# Side-chain swaps in a nanobody against an Aquirufa carrier domain

The site considered here, on a carrier domain-containing protein from Aquirufa, mixes hydrophobic side chains with serines and acidic residues across helices and loops. A binder must cover the nonpolar surface while offering partners to the polar groups it takes out of water.

Target sequence: MNFKHWLITQIASEASIAEEEVDCDMAFEHFNLDSLSIVSISFEMESVFQLENVDPSLFSEFNTINKLCVWMENQQ

Starting nanobody (VHH, 116 residues): EVQLVESGGGLVQPGRSLTLSCAASGFNLDDDVFGWYRQAPGKQRELVAAIEDDKTKYADSVKGRFTISRDNAKNSIYLQMNSLRPEDTALYYCAAFSVSSSKLYWGQGTQVTVSS

The predicted pose of the binder on its target:
């Protein structure tokens, strides 16, 4: 499972930037994503990776792609 | 207390239309984020449509055929499904993120079966 690439793809799509421009250590709020984008990614994360208890607040608690990937790897 | 209750599922023929409803008690339909997800047998659950205020998002597989909407007076979220295909057969879930409680909620699901 490649959580990091999946997140890069989602962030790039929602922020309308190239995947190569996605800084995996940049805080999510820097990408100017709105609540719909964050919630949609959260719902897809549960579905795609069969995770439980995915909460949009995770994007604040683990506020970069690299931090959130560590959290995802520790699930299941 | 919050609640999501889906209704409107059923057996329909290919090419027909169906409207799903989600009664969303205890939510703020203007501020909270609502979505429809579906899960077919043997497949992963997938996003169908989502709405926050006036913004909507759709899965590519349903664009142009499905429309998500809300009715604040009825505390309800709808999914209008047109031109239904057998591959639309799934258990459809209403889902919501409550901004005030910072929690995700799922409904129990309503079955849609598209078959000749």

All structures and binding outcomes below are computer predictions, not measurements. Numbering runs sequentially along each chain, without an antibody scheme. Each variant is compared with the parent sequence, meaning the best design up to that point.

## V33M

Val33, in the binder's CDR1, rests against target Val39. The predicted binding call for V33M is a loss. The variant has no reliable placement on the target, possibly because the longer methionine does not fit where compact valine does.

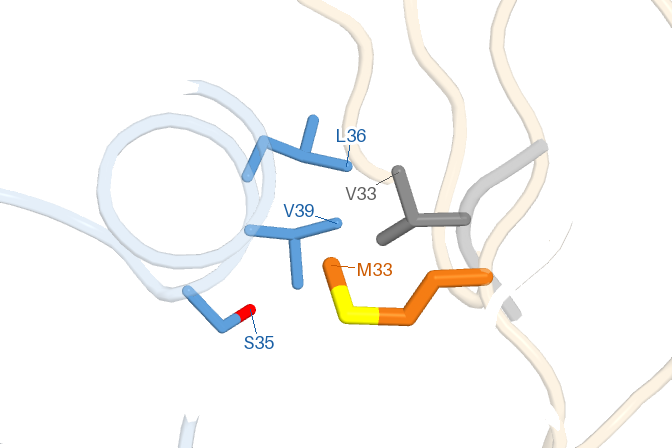
V33M beside target Ser35, Leu36 and Val39, with the old side chain gray, the new one orange and target residues blue. Here and below, any dashes link polar atoms that lie close in one sampled model; the text follows the consensus of the predictions, so the two can differ.

## S102R

Ser102, in the binder's CDR3, only grazes target Asp55. The computed outcome for S102R, relative to the parent sequence, is a wash. Arginine brushes target Ser57 and Ser60, apparently exchanging one marginal contact for others, and the swap is not kept.

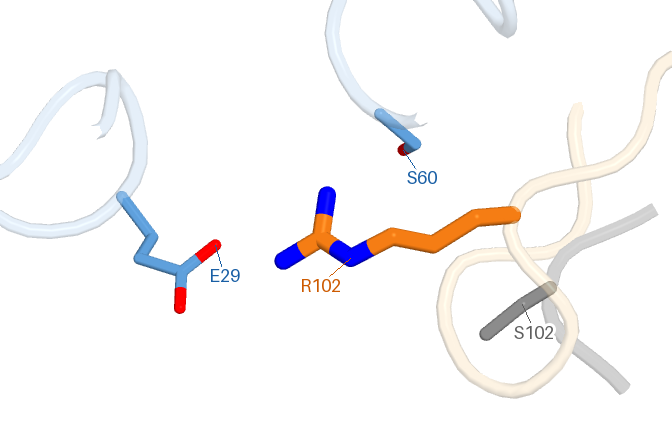
S102R near target Glu29 and Ser60, with the old binder laid onto the new pose.

## S102D

The same serine, with its faint contact to target Asp55, becomes aspartate. Following S102D, the target is expected to be bound better than by the parent sequence. Asp102 lies against target Ser57, where a short carboxylate plausibly suits the nearby hydroxyls. In the framework, binder Gln44 gains a hydrogen bond to the backbone of target Glu46, and binder Arg45 a salt bridge to its side chain. S102D is carried forward.

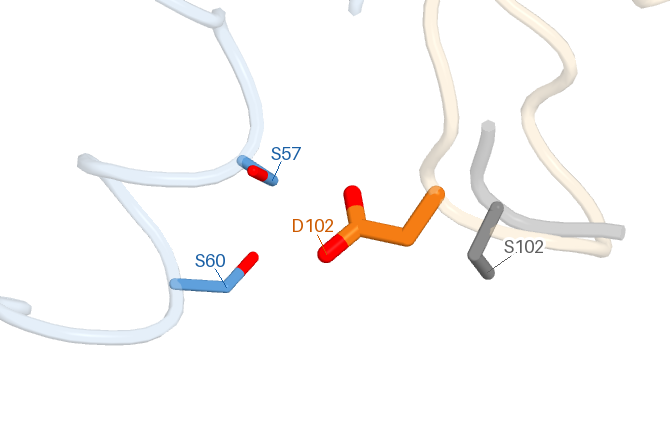
S102D near target Ser57 and Ser60, with the old binder laid onto the new pose.

## F97I

Phe97, in the binder's CDR3, contacts target Val39 and Pro56. Predicted binding after F97I is much weaker. No dependable pose emerges. Isoleucine is also hydrophobic, but its shorter, β-branched shape may fail to span these two residues as the ring does.

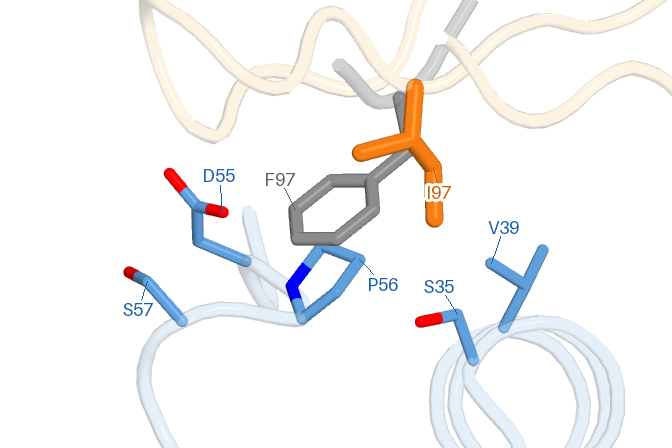
F97I among target Ser35, Val39, Asp55, Pro56 and Ser57.

## E52F + K57N

Both swaps lie in the binder's CDR2. Glu52 touches target Ser35 and Leu36 and hydrogen-bonds to the latter's backbone, close to the like charge of target Asp34. Lys57 pairs with target Glu14 and contacts Leu36 and Ser40. The modelled binding call for E52F + K57N is a large loss. The complex becomes uncertain, and the missing hydrogen bond, the missing salt bridge or both could be responsible.

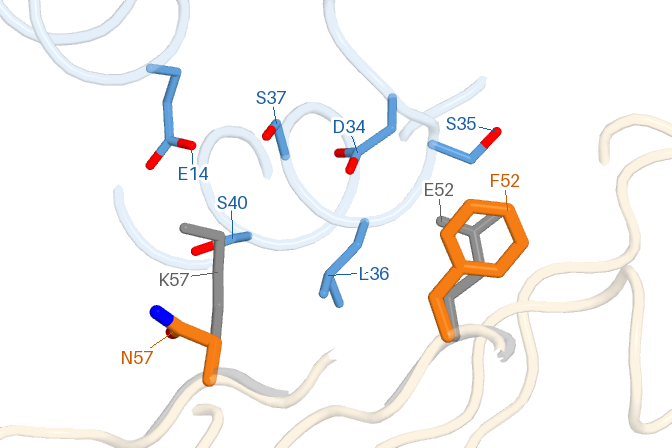
E52F + K57N laid onto the earlier pose, near target Glu14, Asp34, Ser35, Leu36 and Ser40.

## D102A

Binder Asp102, which meets target Ser57, is shortened to alanine. Against the parent sequence, the predicted outcome for D102A is a large loss. The binder cannot be placed with confidence, which suggests that the carboxylate helps secure this edge of the interface.

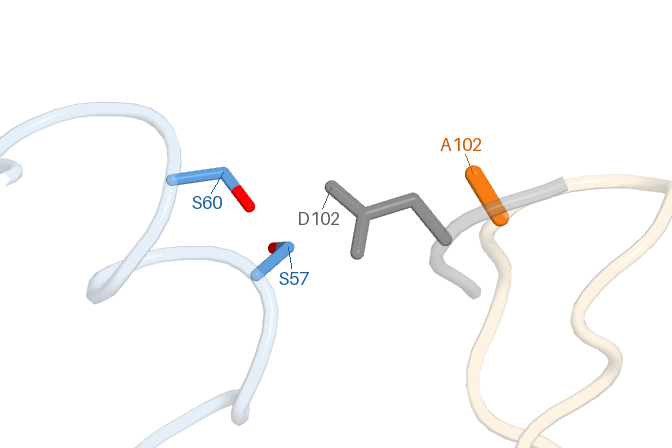
D102A laid onto the earlier pose, beside target Ser57 and Ser60.

## D102L

Leucine replaces the same aspartate beside target Ser57. Following D102L, the target is expected to be bound far less well than by the parent sequence. There is again no reliable pose. Leucine branches much as aspartate does, so polarity probably matters more here than filling space.

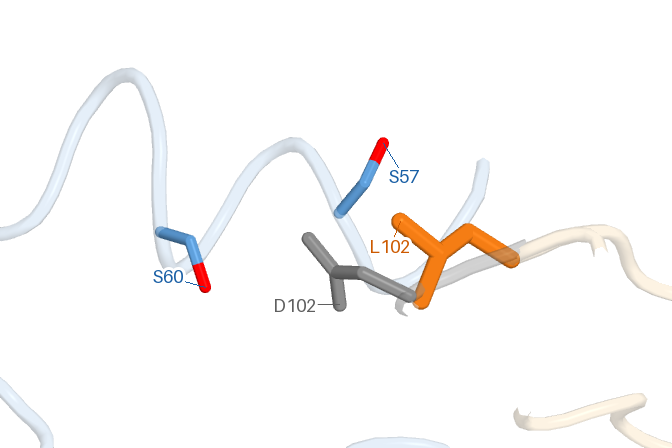
D102L beside target Ser57 and Ser60.

## D102G

Glycine removes the side chain with which binder Asp102 touches target Ser57. Computed binding after D102G is weaker. Gly102 only skims target Asp55. Binder Gln44 loses its bond to the target Glu46 backbone and binder Leu104 leaves target Pro56, although binder Ala95 now reaches target Phe43. The contacts do not explain why glycine costs less than alanine.

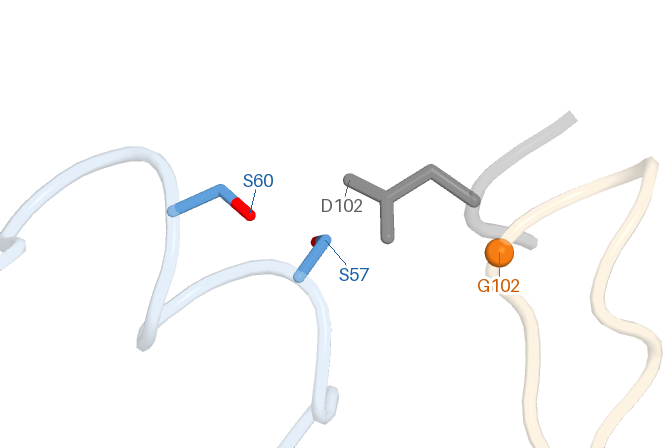
D102G beside target Ser57 and Ser60.

## E52Q + S98K

Binder Glu52, which holds the target Leu36 backbone near Asp34 and Ser35, becomes a neutral amide. Ser98 in CDR3, with no lasting target contact, becomes lysine. The predicted binding call for E52Q + S98K is essentially no change. The pose differs, however: Gln52 lies on target Phe43, while Lys98 finds no steady partner. The tie therefore says little about glutamine in the original arrangement, and neither swap is kept.

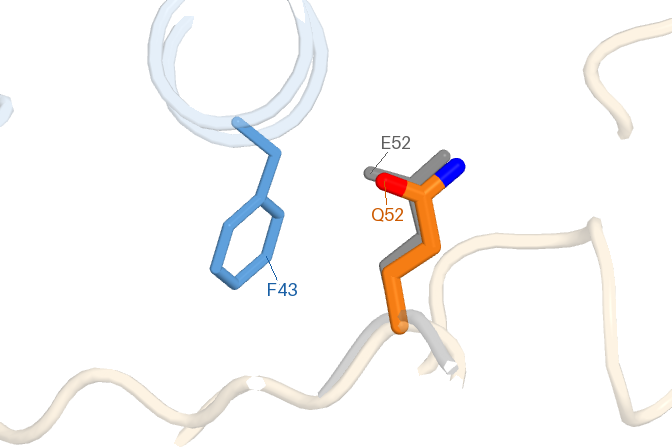
E52Q beside target Phe43, with the old binder laid onto the new pose.

## I51Y

Ile51, in the binder's CDR2, makes glancing contact with target Leu36. The modelled outcome for I51Y, compared with the parent sequence, is a loss. Tyrosine touches Leu36 just as lightly, so the contacts leave this result unexplained.

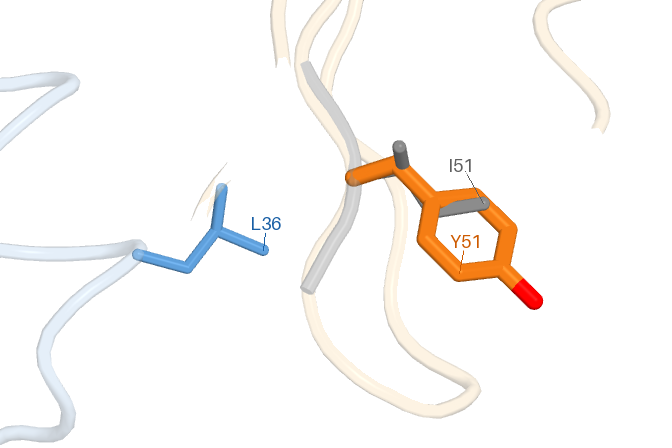
I51Y beside target Leu36.

## K55R + F97Y

Lys55, in the binder's CDR2, forms a salt bridge with target Asp34, and binder Phe97 covers target Val39 and Pro56. Following K55R + F97Y, the target is predicted to be bound better than by the parent sequence.

Arg55 pairs with both Glu14 and Asp34 of the target and leans on Leu36, while Tyr97 keeps the ring's contacts and adds target Ser35. Binder Arg45 also reaches target Phe43, and binder Glu52 gains a hydrogen bond to the target Ser35 backbone. A broad guanidinium group can serve two carboxylates, and a hydroxyl may suit a serine neighbour, but the credit cannot be divided. Both swaps are carried forward.

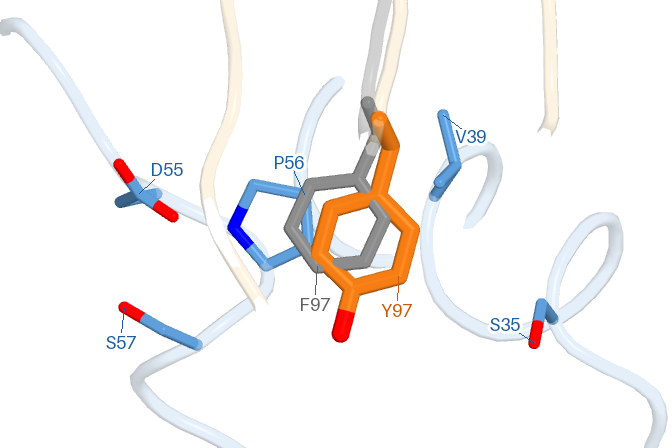
F97Y among target Ser35, Val39, Asp55, Pro56 and Ser57.

## E52L

Binder Glu52 now hydrogen-bonds to the backbone of target Ser35 and Leu36, still close to Asp34. Expected binding after E52L is weaker. The binder shifts, bringing Leu52 onto target Phe43. Leucine cannot accept hydrogen bonds, and losing them seems to outweigh any relief from charge repulsion.

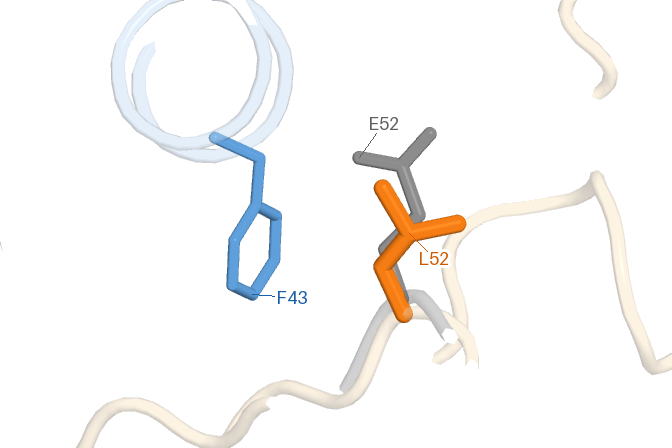
E52L beside target Phe43, with the old binder laid onto the new pose.

## Y97M

Binder Tyr97 spans target Ser35, Val39 and Pro56. The computed binding call for Y97M is a large loss. In a changed pose, Met97 meets target Leu36 and Ser37 instead. A flexible chain may be unable to hold the arrangement that the flat ring supports.

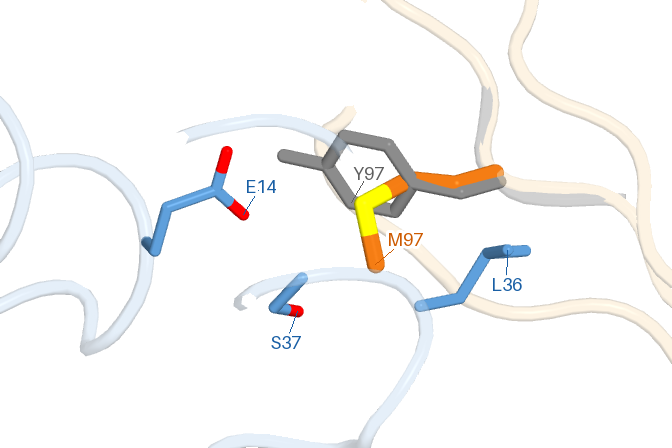
Y97M near target Glu14, Leu36 and Ser37, with the old binder laid onto the new pose.

## Y97L

Leucine takes the place of the same tyrosine over target Ser35, Val39 and Pro56. With the parent sequence as the reference, the predicted outcome for Y97L is a wash. The binder moves again, with Leu97 on target Leu36. A ring thus seems needed for the parent pose, though another pose can rank as well. The contacts do not show why leucine fares better than methionine or isoleucine. Tyr97 stays.

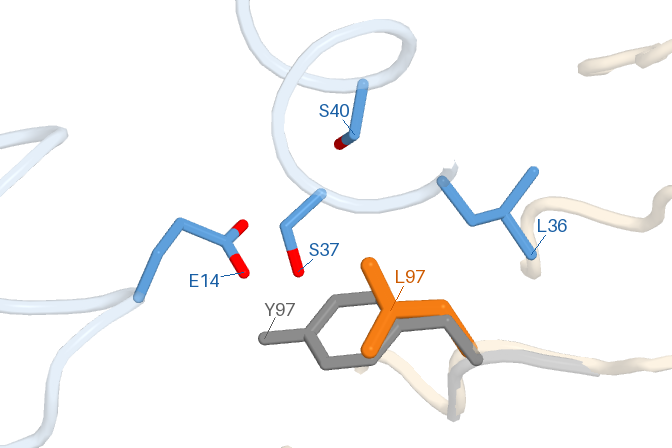
Y97L near target Glu14, Leu36, Ser37 and Ser40, with the old binder laid onto the new pose.

## K57R

Binder Lys57 forms a salt bridge with target Glu14 and lies along Leu36 and Ser40. Following K57R, the target is expected to be bound less well than by the parent sequence. Arg57 keeps the bridge and the Leu36 contact, and hydrogen-bonds to target Ser37 and Ser40. However, binder Arg55 loses target Leu36, and binder Tyr97 loses target Ser35. The larger group may win its bonds at its neighbours' expense.

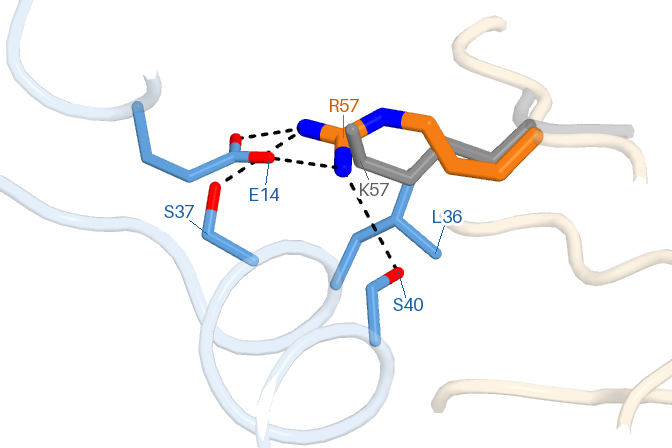
K57R among target Glu14, Leu36, Ser37 and Ser40.

## E52H

Histidine replaces binder Glu52 at the backbone of target Ser35 and Leu36. Modelled binding after E52H is much weaker. His52 ends up against target Phe43 in a different pose, probably because an imidazole cannot reproduce the carboxylate's hold on adjacent backbone amides.

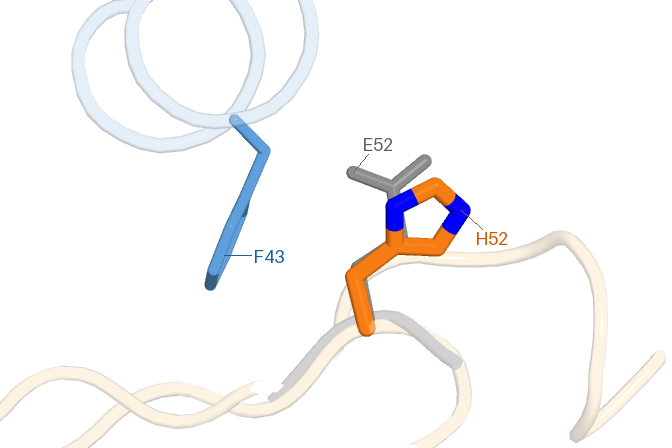
E52H beside target Phe43, with the old binder laid onto the new pose.

## A95L

Ala95, at the start of the binder's CDR3, has no consistent target contact in the parent sequence. The predicted binding call for A95L is a large gain. Leu95 presses against target Phe43, likely filling nonpolar space that a methyl group leaves open. Binder Trp106 gives up its Phe43 contact, but binder Gln44 now meets target Gln50, and binder Arg45 lies against target Glu46 and hydrogen-bonds to Asn53. A95L is carried forward.

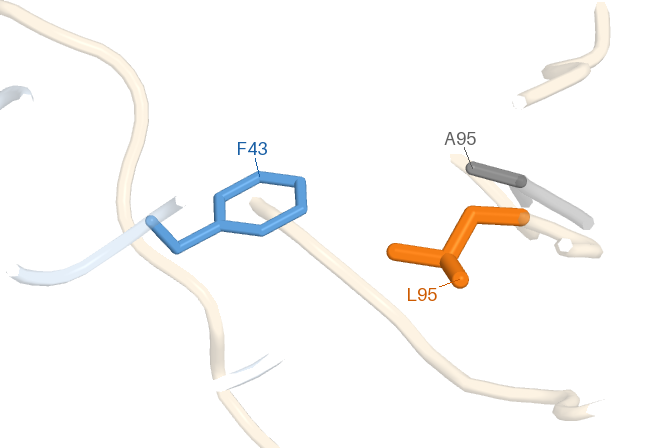
A95L beside target Phe43.

## L104N

Leu104, in the binder's CDR3, contacts target Phe43 and Pro56. The computed outcome for L104N, set against the parent sequence, is a large loss. No trustworthy pose remains. Asparagine is similar in size, so the likely cost is placing a polar amide against two nonpolar rings.

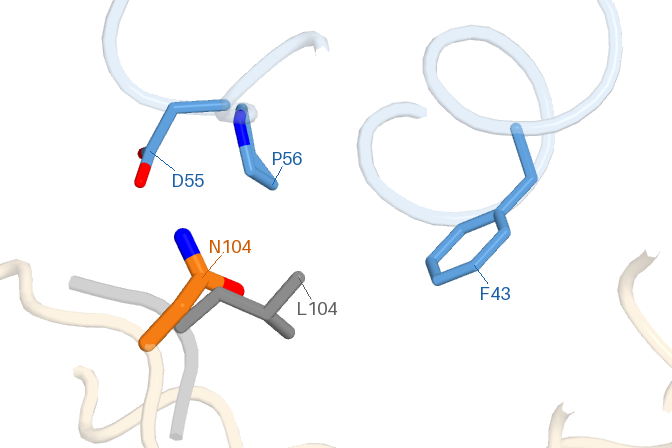
L104N laid onto the earlier pose, near target Phe43, Asp55 and Pro56.

## V33Q + E52V

Binder Val33 now touches target Ser35, Leu36 and Val39, while binder Glu52 bonds to the backbone of the first two. Following V33Q + E52V, the target is predicted to be bound far less well than by the parent sequence. The variant has no settled placement. It puts an amide on a largely nonpolar patch and removes a hydrogen-bond acceptor, and either change could account for the loss.

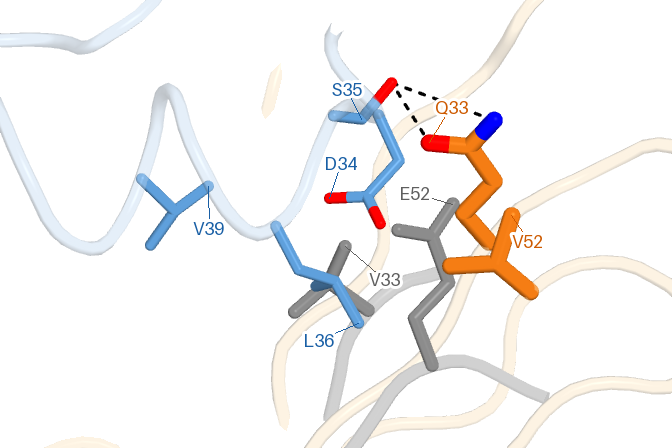
V33Q + E52V near target Asp34, Ser35, Leu36 and Val39.

## The resulting design: K55R + A95L + F97Y + S102D

The best design overall combines these four swaps. Its modelled interface is confident, and it is predicted to bind far better than the starting nanobody.

Final sequence: EVQLVESGGGLVQPGRSLTLSCAASGFNLDDDVFGWYRQAPGKQRELVAAIEDDRTKYADSVKGRFTISRDNAKNSIYLQMNSLRPEDTALYYCLAYSVSSDKLYWGQGTQVTVSS

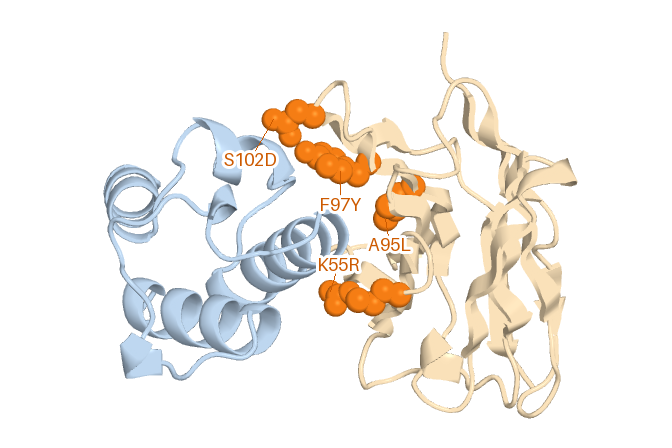
The whole final complex, with the target pale blue, the binder pale orange and side chains that differ from the start as orange spheres.

The predictions favor a hydrophobic centre over target Val39, Phe43 and Pro56. Binder Leu95 and Leu104 surround Phe43 together with framework Tyr37, Arg45 and Leu47. Compact Val33 and an aromatic ring at binder position 97 cover target Val39. Leucine at 97 ranks about equally, but in another pose.

Around that centre, they favor specific polar partners. Binder Glu52 holds the backbone of target Ser35 and Leu36 despite the nearby Asp34. Binder Arg55 and Lys57 answer the negative charges of target Glu14 and Asp34, although Arg55 is assessed only alongside Tyr97. Binder Asp102 touches target Ser57 and, in the final complex, hydrogen-bonds to Ser60, while framework Gln44 and Arg45 engage the target between Glu46 and Asn53.

The predictions disfavor longer side chains at binder position 33, tyrosine at 51, hydrophobic or aromatic residues at 52, arginine at 57, isoleucine or methionine at 97, and asparagine at 104. They also disfavor trading aspartate at 102 for alanine, leucine or glycine. Overall, they favor filling the space beside target Phe43 with nonpolar side chains while preserving the surrounding hydrogen bonds and salt bridges.